# Side-chain swaps in a minibinder for nucleoside 2-deoxyribosyltransferase

The target is nucleoside 2-deoxyribosyltransferase from Herbaspirillum.

Target sequence: MNLPRIYLAGPDVFKRDYPQHKRNARRWCAELGLVALCPGDDEVVGDTRAAVSRGIFEINLALLDSADYVVANLANFRGHEPDSGTVFEIGYAIGRGKKVWGYNTPQHDLLSQIPQGEPGHCRDGMQIEDFGLPRNLMLAHSCELVDGDLSACLLKVARWHANRH

Starting binder sequence: MSEEERDLLFINSVGEDILEAYMVQLKKMLKESNYSEEELEELKEKLGDDFINSIRSIVNADAMKEKLKELKKEFIESFDEVVKEVL

Backbone model:
């Protein structure tokens, strides 16, 4: 029996209750025959803030490299775009040939989500993508987009894995 | 950080998460089927090997040899506890 390892990309690490979030994710994964790999897991030690931040980066990449699959939280984070760290991890994952699912995707396309100045342009005058996609085309095409939250996404991952094995 | 330091962090966190996932699956297997004592020993050996091999895929197995022995012992103890709990 080989249990797939799932890297949980997302800004959830910044939540005040991230320890409870990790416990929930681990429980959901275990019930589905999966192993949760949670980023920012446990204390990285270093003499400086720079050393700690580099250590976290290195550990998260190692976790991601060890993962069989990736699920990514695509919710808005500090604006109208997903967390940039999550986007980096998606790009890394697809470059390594790992399947990625995106969850918490907004229900509407980018034109509906982003405040417009002139029609088809944001308030800064930049053109808004008009492909009917709920996220930037690089994310919409690199991820299999899931309606729902993390638990709904993990269920789809488990079903997809079972159909392949 | 060094490869050895990374591997120790993996064992101390990811290793325990993998162990817990195997115990959840073992509980399901025991509730769905009846196993003889001989079948339980065969299952323990097979799942124990699967567990260790899953960790060996993400660490330097030679450098982590003693840690892998400790994890195997913990697996066996956890397996026996789950069997006692369910049966």
């Amino acid at each position: 029996m080989n249990l797939p390892r799932i890297y949980l990309a997302g800004p959830d690490v910044f939540k005040r209750d991230y320890p409870q979030h990790k416990r929930n994710a681990r429980r959901w994964c275990a019930e589905l025959g999966l192993v949760a790999l949670c980023p920012g897991d446990d204390e990285v030690v270093g003499d400086t803030r720079a050393a700690v931040s580099r250590g976290i980066f290195e550990i998260n990449l190692a976790l991601l490299d060890s993962a069989d699959y990736v699920v990514a939280n695509l919710a808005n984070f500090r604006g109208h775009e997903p967390d940039s760290g999550t986007v980096f991890e998606i790009g890394y994952a697809i470059g390594r040939g790992k399947k990625v699912w995106g969850y918490n995707t907004p229900q509407h396309d980018l034109l509906s989500q982003i405040p417009q100045g002139e029609p088809g342009h944001c308030r800064d005058g930049m053109q808004i993508e008009d492909f009917g996609l709920p996220r930037n085309l690089m994310l919409a095409h690199s991820c299999e987009l899931v309606d729902g939250d993390l638990s709904a996404c993990l269920l789809k991952v488990a079903r997809w894995h079972a159909n392949r094995h | 950080m060094s490869e050895e330091e990374r591997d120790l962090l993996f064992i101390n966190s990811v290793g325990e998460d993998i162990l817990e996932a195997y115990m959840v699956q073992l509980k399901k297997m025991l509730k769905e089927s009846n196993y003889s004592e001989e079948e339980l020993e065969e299952l323990k050996e097979k799942l124990g090997d699967d567990f260790i091999n899953s960790i060996r895929s993400i660490v330097n197995a030679d450098a982590m040899k003693e840690k892998l022995k400790e994890l195997k012992k913990e697996f066996i103890e956890s397996f026996d506890e789950v069997v006692k709990e369910v049966l």

Every structure and effect described here comes from a computer prediction of the interface, not from a measurement.

## Around the target's Arg5 and Arg26

Step 1 makes two swaps in the binder's second helix, serine 54 to glutamate and isoleucine 58 to valine, and predicted binding is reduced. The backbone of Ser54 hydrogen-bonds to target Arg5, whereas Glu54 forms a salt bridge with that arginine, touches target Asn2 and bonds to the backbone of target Leu3. Val58 still meets target Ser66. These contacts do not explain the loss, and the starting design remains the current lead.

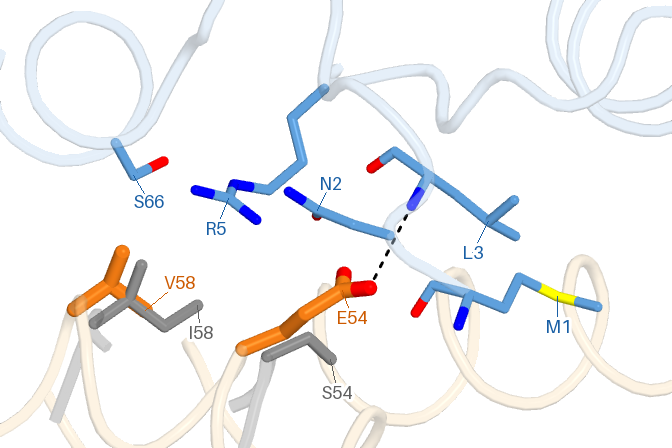
Serine 54 to glutamate and isoleucine 58 to valine, with old side chains in gray, new ones in orange and target residues, including Arg5 and Ser66, in blue. Throughout, dashed lines are the polar contacts of just the one model drawn; only those that persist from model to model count as bonds in the text.

Step 2 changes aspartate 17 to serine in the first helix. Predicted binding is greatly improved, making this the current lead. Ser17 gives up a salt bridge with target Arg26 but still rests against it, and gains a hydrogen bond to the backbone of target Ala36. Binder Glu20 also pairs with target Arg27. A small, neutral hydroxyl probably fits beside the target's backbone more easily than a carboxylate, which is costly to strip of water.

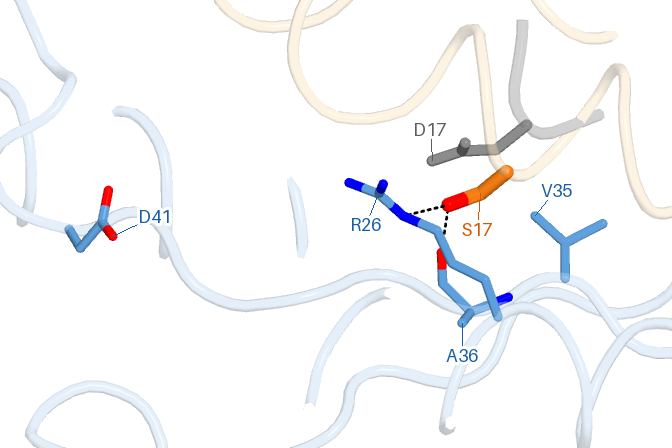
Aspartate 17 to serine, beside target Arg26, Val35, Ala36 and Asp41.

## The second helix and the target's N-terminus

In step 3, swapping aspartate 50 to tyrosine is expected to hurt badly. Asp50 lies against target Met1 and hydrogen-bonds to its backbone. With tyrosine the binder cannot be placed reliably, so its new contacts are unknown.

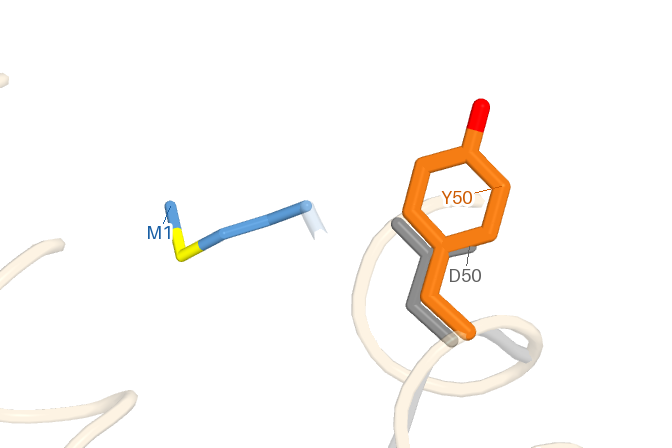
Aspartate 50 to tyrosine, overlaid on the current lead's pose near target Met1.

Step 4 takes aspartate 50 to asparagine and gives a far poorer predicted binder, again with no dependable placement. Asparagine is about the size of aspartate, so bulk alone is unlikely to explain both results. Both swaps remove a negative charge, which may be needed beside the target's positive amino terminus. Asp50 stays.

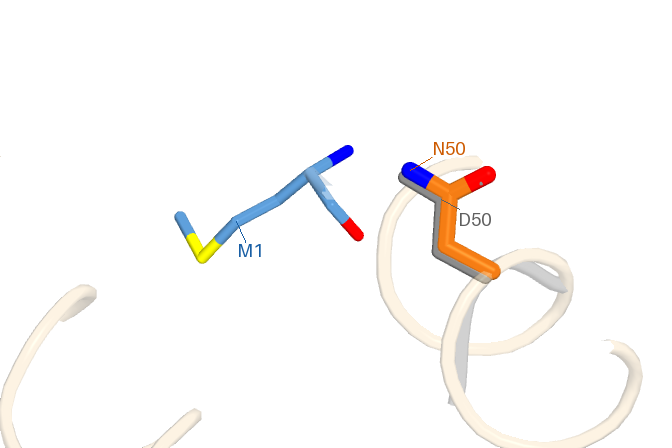
Aspartate 50 to asparagine, overlaid on the current lead's pose near target Met1.

With isoleucine 55 to glutamine in step 5, predicted binding is sharply reduced. Ile55 only grazes target Arg5, and Gln55 makes no consistent contact with the target. Farther away, binder Asp50 stops packing against target Met1, and binder Glu20 loses its salt bridge.

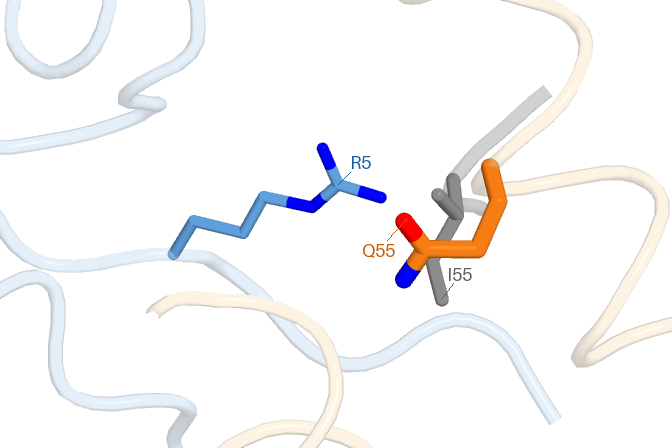
Isoleucine 55 to glutamine, with target Arg5.

Step 6, isoleucine 55 to serine, is expected to give a much weaker binder. Ser55 also just brushes target Arg5, but binder Met1 loses its hydrogen bond to target Glu58, and binder Ser17 parts from target Arg26. Since both polar replacements disturb distant contacts, Ile55 may support the binder's own fold. It is retained.

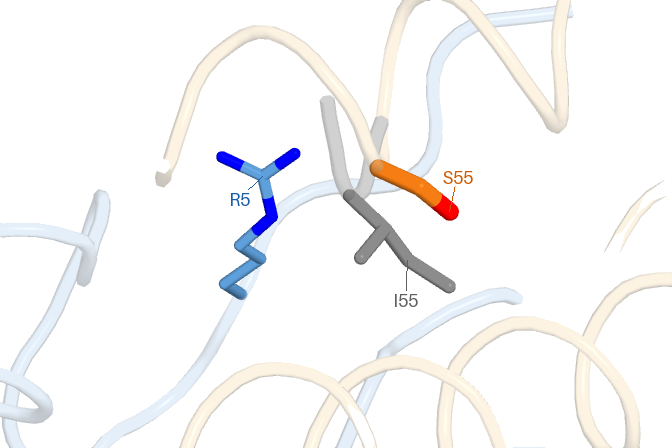
Isoleucine 55 to serine, with target Arg5.

## Around the target's Ala30, Glu31 and Met1

Step 7 swaps valine 24 to glutamine in the first helix, and predicted binding is greatly reduced. Val24 sits against target Ala30 and Glu31, while Gln24 keeps only Ala30. The salt bridges from binder Glu20 to target Arg27 and from binder Lys28 to target Glu31 both disappear. The compact valine, which is kept, may let the helices approach closely enough for these pairs to form.

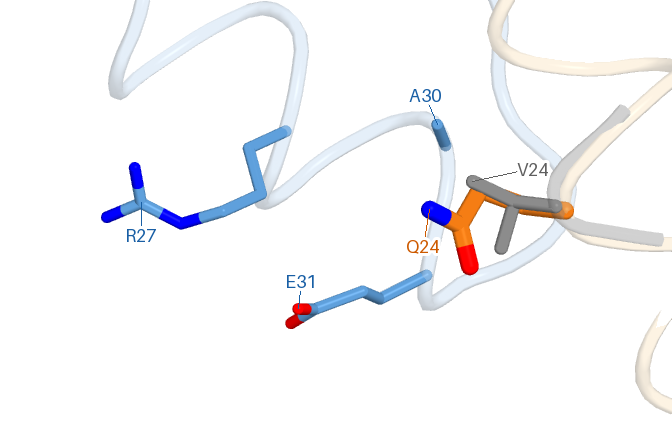
Valine 24 to glutamine, facing target Arg27, Ala30 and Glu31.

Step 8 combines methionine 1 to leucine with aspartate 50 to tryptophan, producing a far poorer predicted binder. In the current lead, binder Met1 touches target Gly55 and bonds through its backbone to target Glu58, while Asp50 holds target Met1. The variant has no trustworthy pose and is dropped. Losing Asp50 could be enough, judging by the earlier swaps there, but the leucine's effect is unknown.

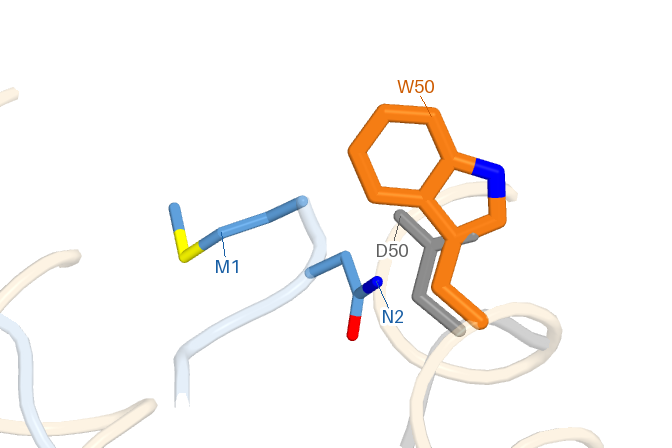
Aspartate 50 to tryptophan, overlaid on the current lead's pose near target Met1 and Asn2.

Step 9 pairs glutamine 25 to tryptophan with lysine 46 to phenylalanine, and together they are expected to hurt severely. Gln25 nestles among target Met1, Leu3 and Gly33 and hydrogen-bonds to the backbone of target Ala30. Lys46, on the second helix, hardly reaches target Met1. Tryptophan may be too large for the glutamine's niche, though two swaps and an uncertain placement leave the cause open. Neither is kept.

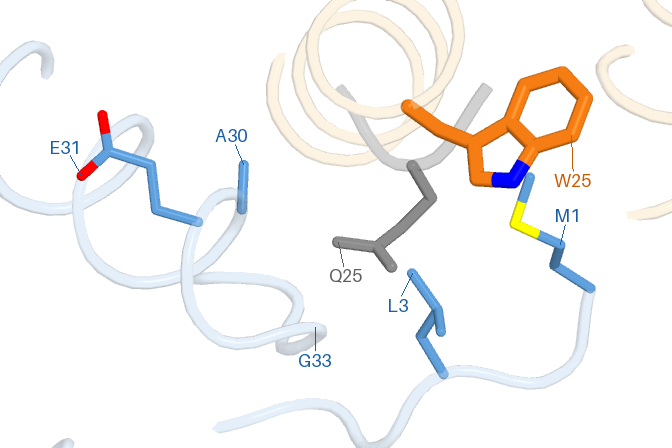
Glutamine 25 to tryptophan, among target Met1, Leu3, Ala30 and Gly33.

## Along the binder's first helix

Step 10 changes serine 13 to arginine and isoleucine 18 to glutamate. Predicted binding is improved, and both swaps enter the current lead. Where Ser13 scarcely meets the target, Arg13 hydrogen-bonds to the backbone of target Gly40 and Asp42 and lies along target Ile59 and Leu63. Glu18 preserves the isoleucine's contact with target Val35 and adds a salt bridge to target Arg5. Each new side chain seems to use its carbon stem for packing and its charged tip for a polar partner, but their contributions cannot be separated.

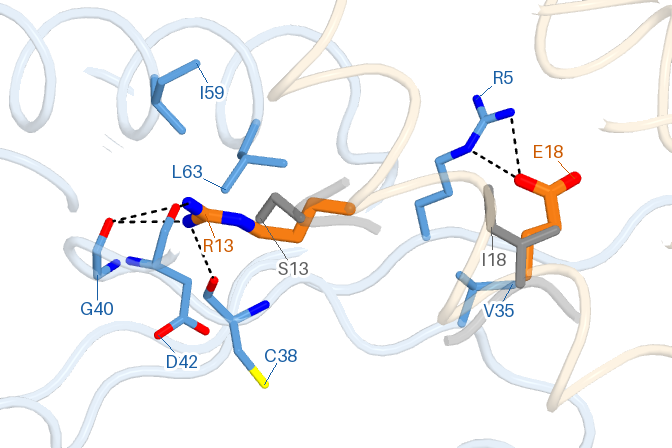
Serine 13 to arginine and isoleucine 18 to glutamate, with target Arg5, Val35, Gly40, Asp42, Ile59 and Leu63.

Step 11 brings glutamine 25 to histidine and leucine 47 to isoleucine, and the result is expected to be a weaker binder. His25 still touches target Met1 but loses target Gly33 and the hydrogen bond to target Ala30. On the second helix, Ile47 lacks the leucine's steady contact with target Met1. Reach and shape appear to matter here even when the chemistry is similar. Either swap could be responsible, and both are discarded.

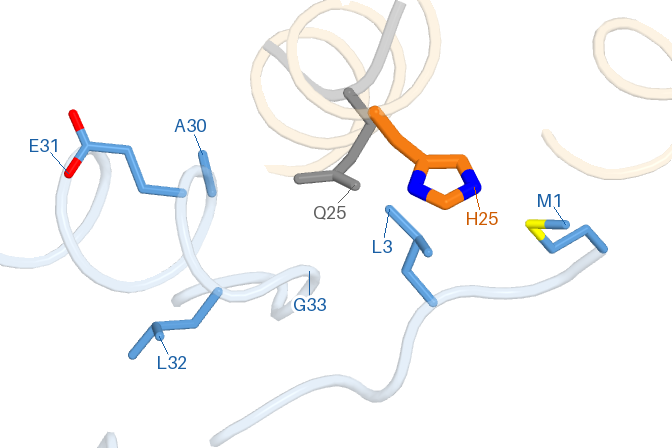
Glutamine 25 to histidine, near target Met1, Ala30 and Gly33.

In step 12, phenylalanine 10 to leucine yields a better predicted binder, which becomes the current lead. Phe10 covers target Ala62, Leu63 and Ser66. Leu10 keeps the first two and trades the polar Ser66 for target Ile59, while binder Ile58 gains contact with target Arg5. The branched side chain probably matches this nonpolar face of the target helix better than a flat ring does.

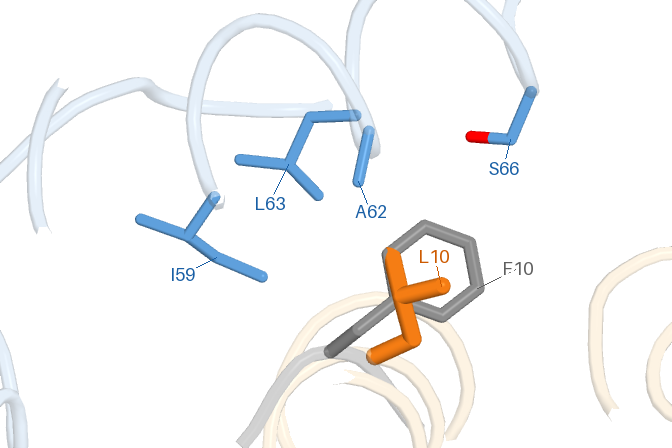
Phenylalanine 10 to leucine, against target Ile59, Ala62, Leu63 and Ser66.

## The target's acidic loop and the interface rim

Step 13 swaps asparagine 12 to lysine and leaves predicted binding essentially unchanged. On the first helix, Asn12 hydrogen-bonds to target Glu43, whereas Lys12 leans on it without forming a salt bridge. An opposite charge nearby apparently offers no automatic gain, and Asn12 stays.

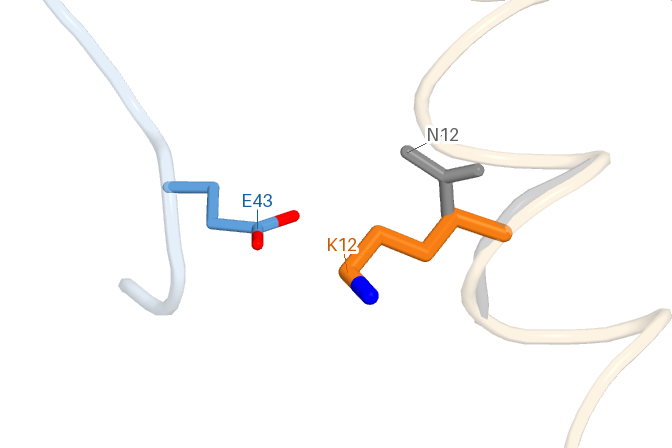
Asparagine 12 to lysine, beside target Glu43.

Changing leucine 9 to glutamate in step 14 is expected to hurt. Leu9 rests on target Glu43 and Ile59. Glu9 still reaches Ile59 but puts a negative charge near target Asp42, and the hydrogen bonds from binder Asn12 to target Glu43 and from binder Arg13 to target Gly40 are lost. Repulsion from this acidic loop is a likely cause, and the current lead keeps Leu9.

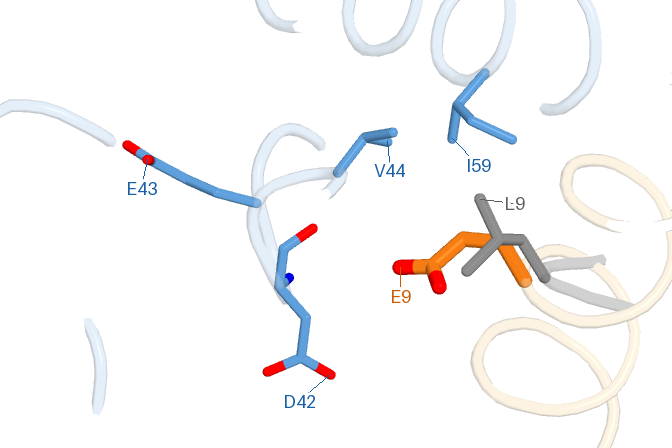
Leucine 9 to glutamate, with target Asp42, Glu43, Val44 and Ile59.

After step 15, serine 57 to aspartate, predicted binding is about the same. Ser57, on the second helix, only skims target Arg5, and Asp57 finds no lasting partner. Binder Asn12 loses its bond to target Glu43 at no evident cost. Position 57 seems too peripheral for an aspartate to engage the arginine, and the swap is not carried forward.

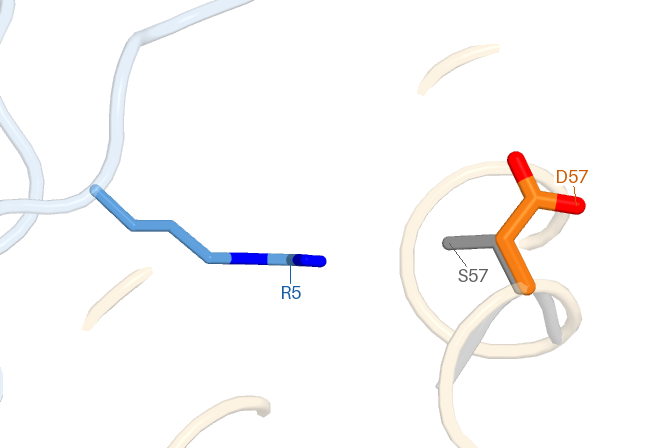
Serine 57 to aspartate, near target Arg5.

## The target helix at Ile59, Ala62 and Leu63

Step 16 joins leucine 10 to glycine with asparagine 12 to glutamate, and predicted binding is reduced. Leu10 contacts target Ile59, Ala62 and Leu63, but Gly10 retains only a faint touch on Ile59. Glu12 replaces the hydrogen bond to target Glu43 with a close approach of like charges. Lost packing, a more flexible helix and repulsion could each contribute, and neither swap is adopted.

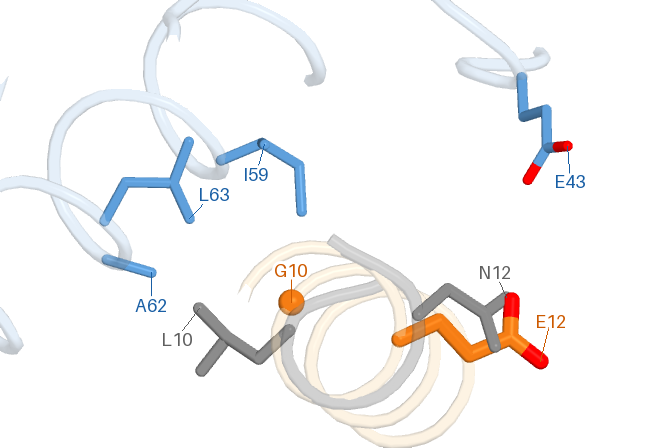
Leucine 10 to glycine and asparagine 12 to glutamate, with target Glu43, Ile59, Ala62 and Leu63.

Step 17, leucine 10 to isoleucine, is expected to make little difference. Ile10 meets the same three target residues as Leu10, although binder Met29 loses touch with target Met1. The patch seems to accept either branching pattern, and the current lead stands.

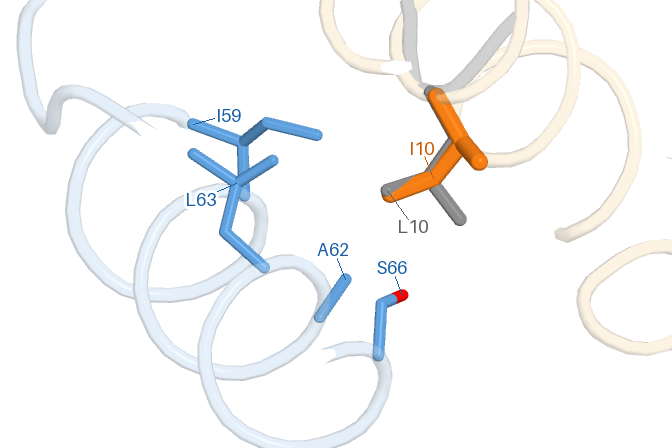
Leucine 10 to isoleucine, against target Ile59, Ala62, Leu63 and Ser66.

## The whole interface

The best design is the one from step 12, a far better predicted binder than the start, with a confidently modelled interface. It carries phenylalanine 10 to leucine, serine 13 to arginine, aspartate 17 to serine and isoleucine 18 to glutamate.

Final binder sequence: MSEEERDLLLINRVGESELEAYMVQLKKMLKESNYSEEELEELKEKLGDDFINSIRSIVNADAMKEKLKELKKEFIESFDEVVKEVL

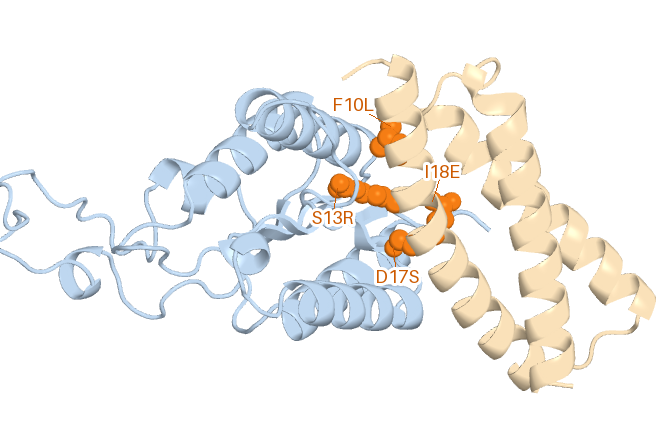
The final complex, with the target in pale blue, the binder in pale orange and the side chains that differ from the start as orange spheres.

The predictions favor a binder whose first helix carries most of the interface. Leu9 and a leucine or isoleucine at position 10 cover the nonpolar patch around target Ile59. Arg13 and Glu18, favored as a pair, reach the backbone of the target's acidic loop and target Arg5 respectively, while a small, neutral Ser17 bonds to the backbone of target Ala36. Compact Val24 and hydrogen-bonding Gln25 suit the surface around target Ala30. On the second helix, the predictions favor a negatively charged Asp50 at the target's N-terminus and a hydrophobic Ile55, even though the latter hardly meets the target.

They disfavor acidic side chains facing target Asp42 and Glu43, aspartate at binder position 17, glutamine at 24, neutral replacements at 50 and polar ones at 55. Paired swaps that remove the side chain at 10 or put a ring at 25 also lower predicted binding. A salt bridge alone is a poor guide, since the largest predicted gain comes from a swap that trades one for a hydrogen bond to the target's backbone.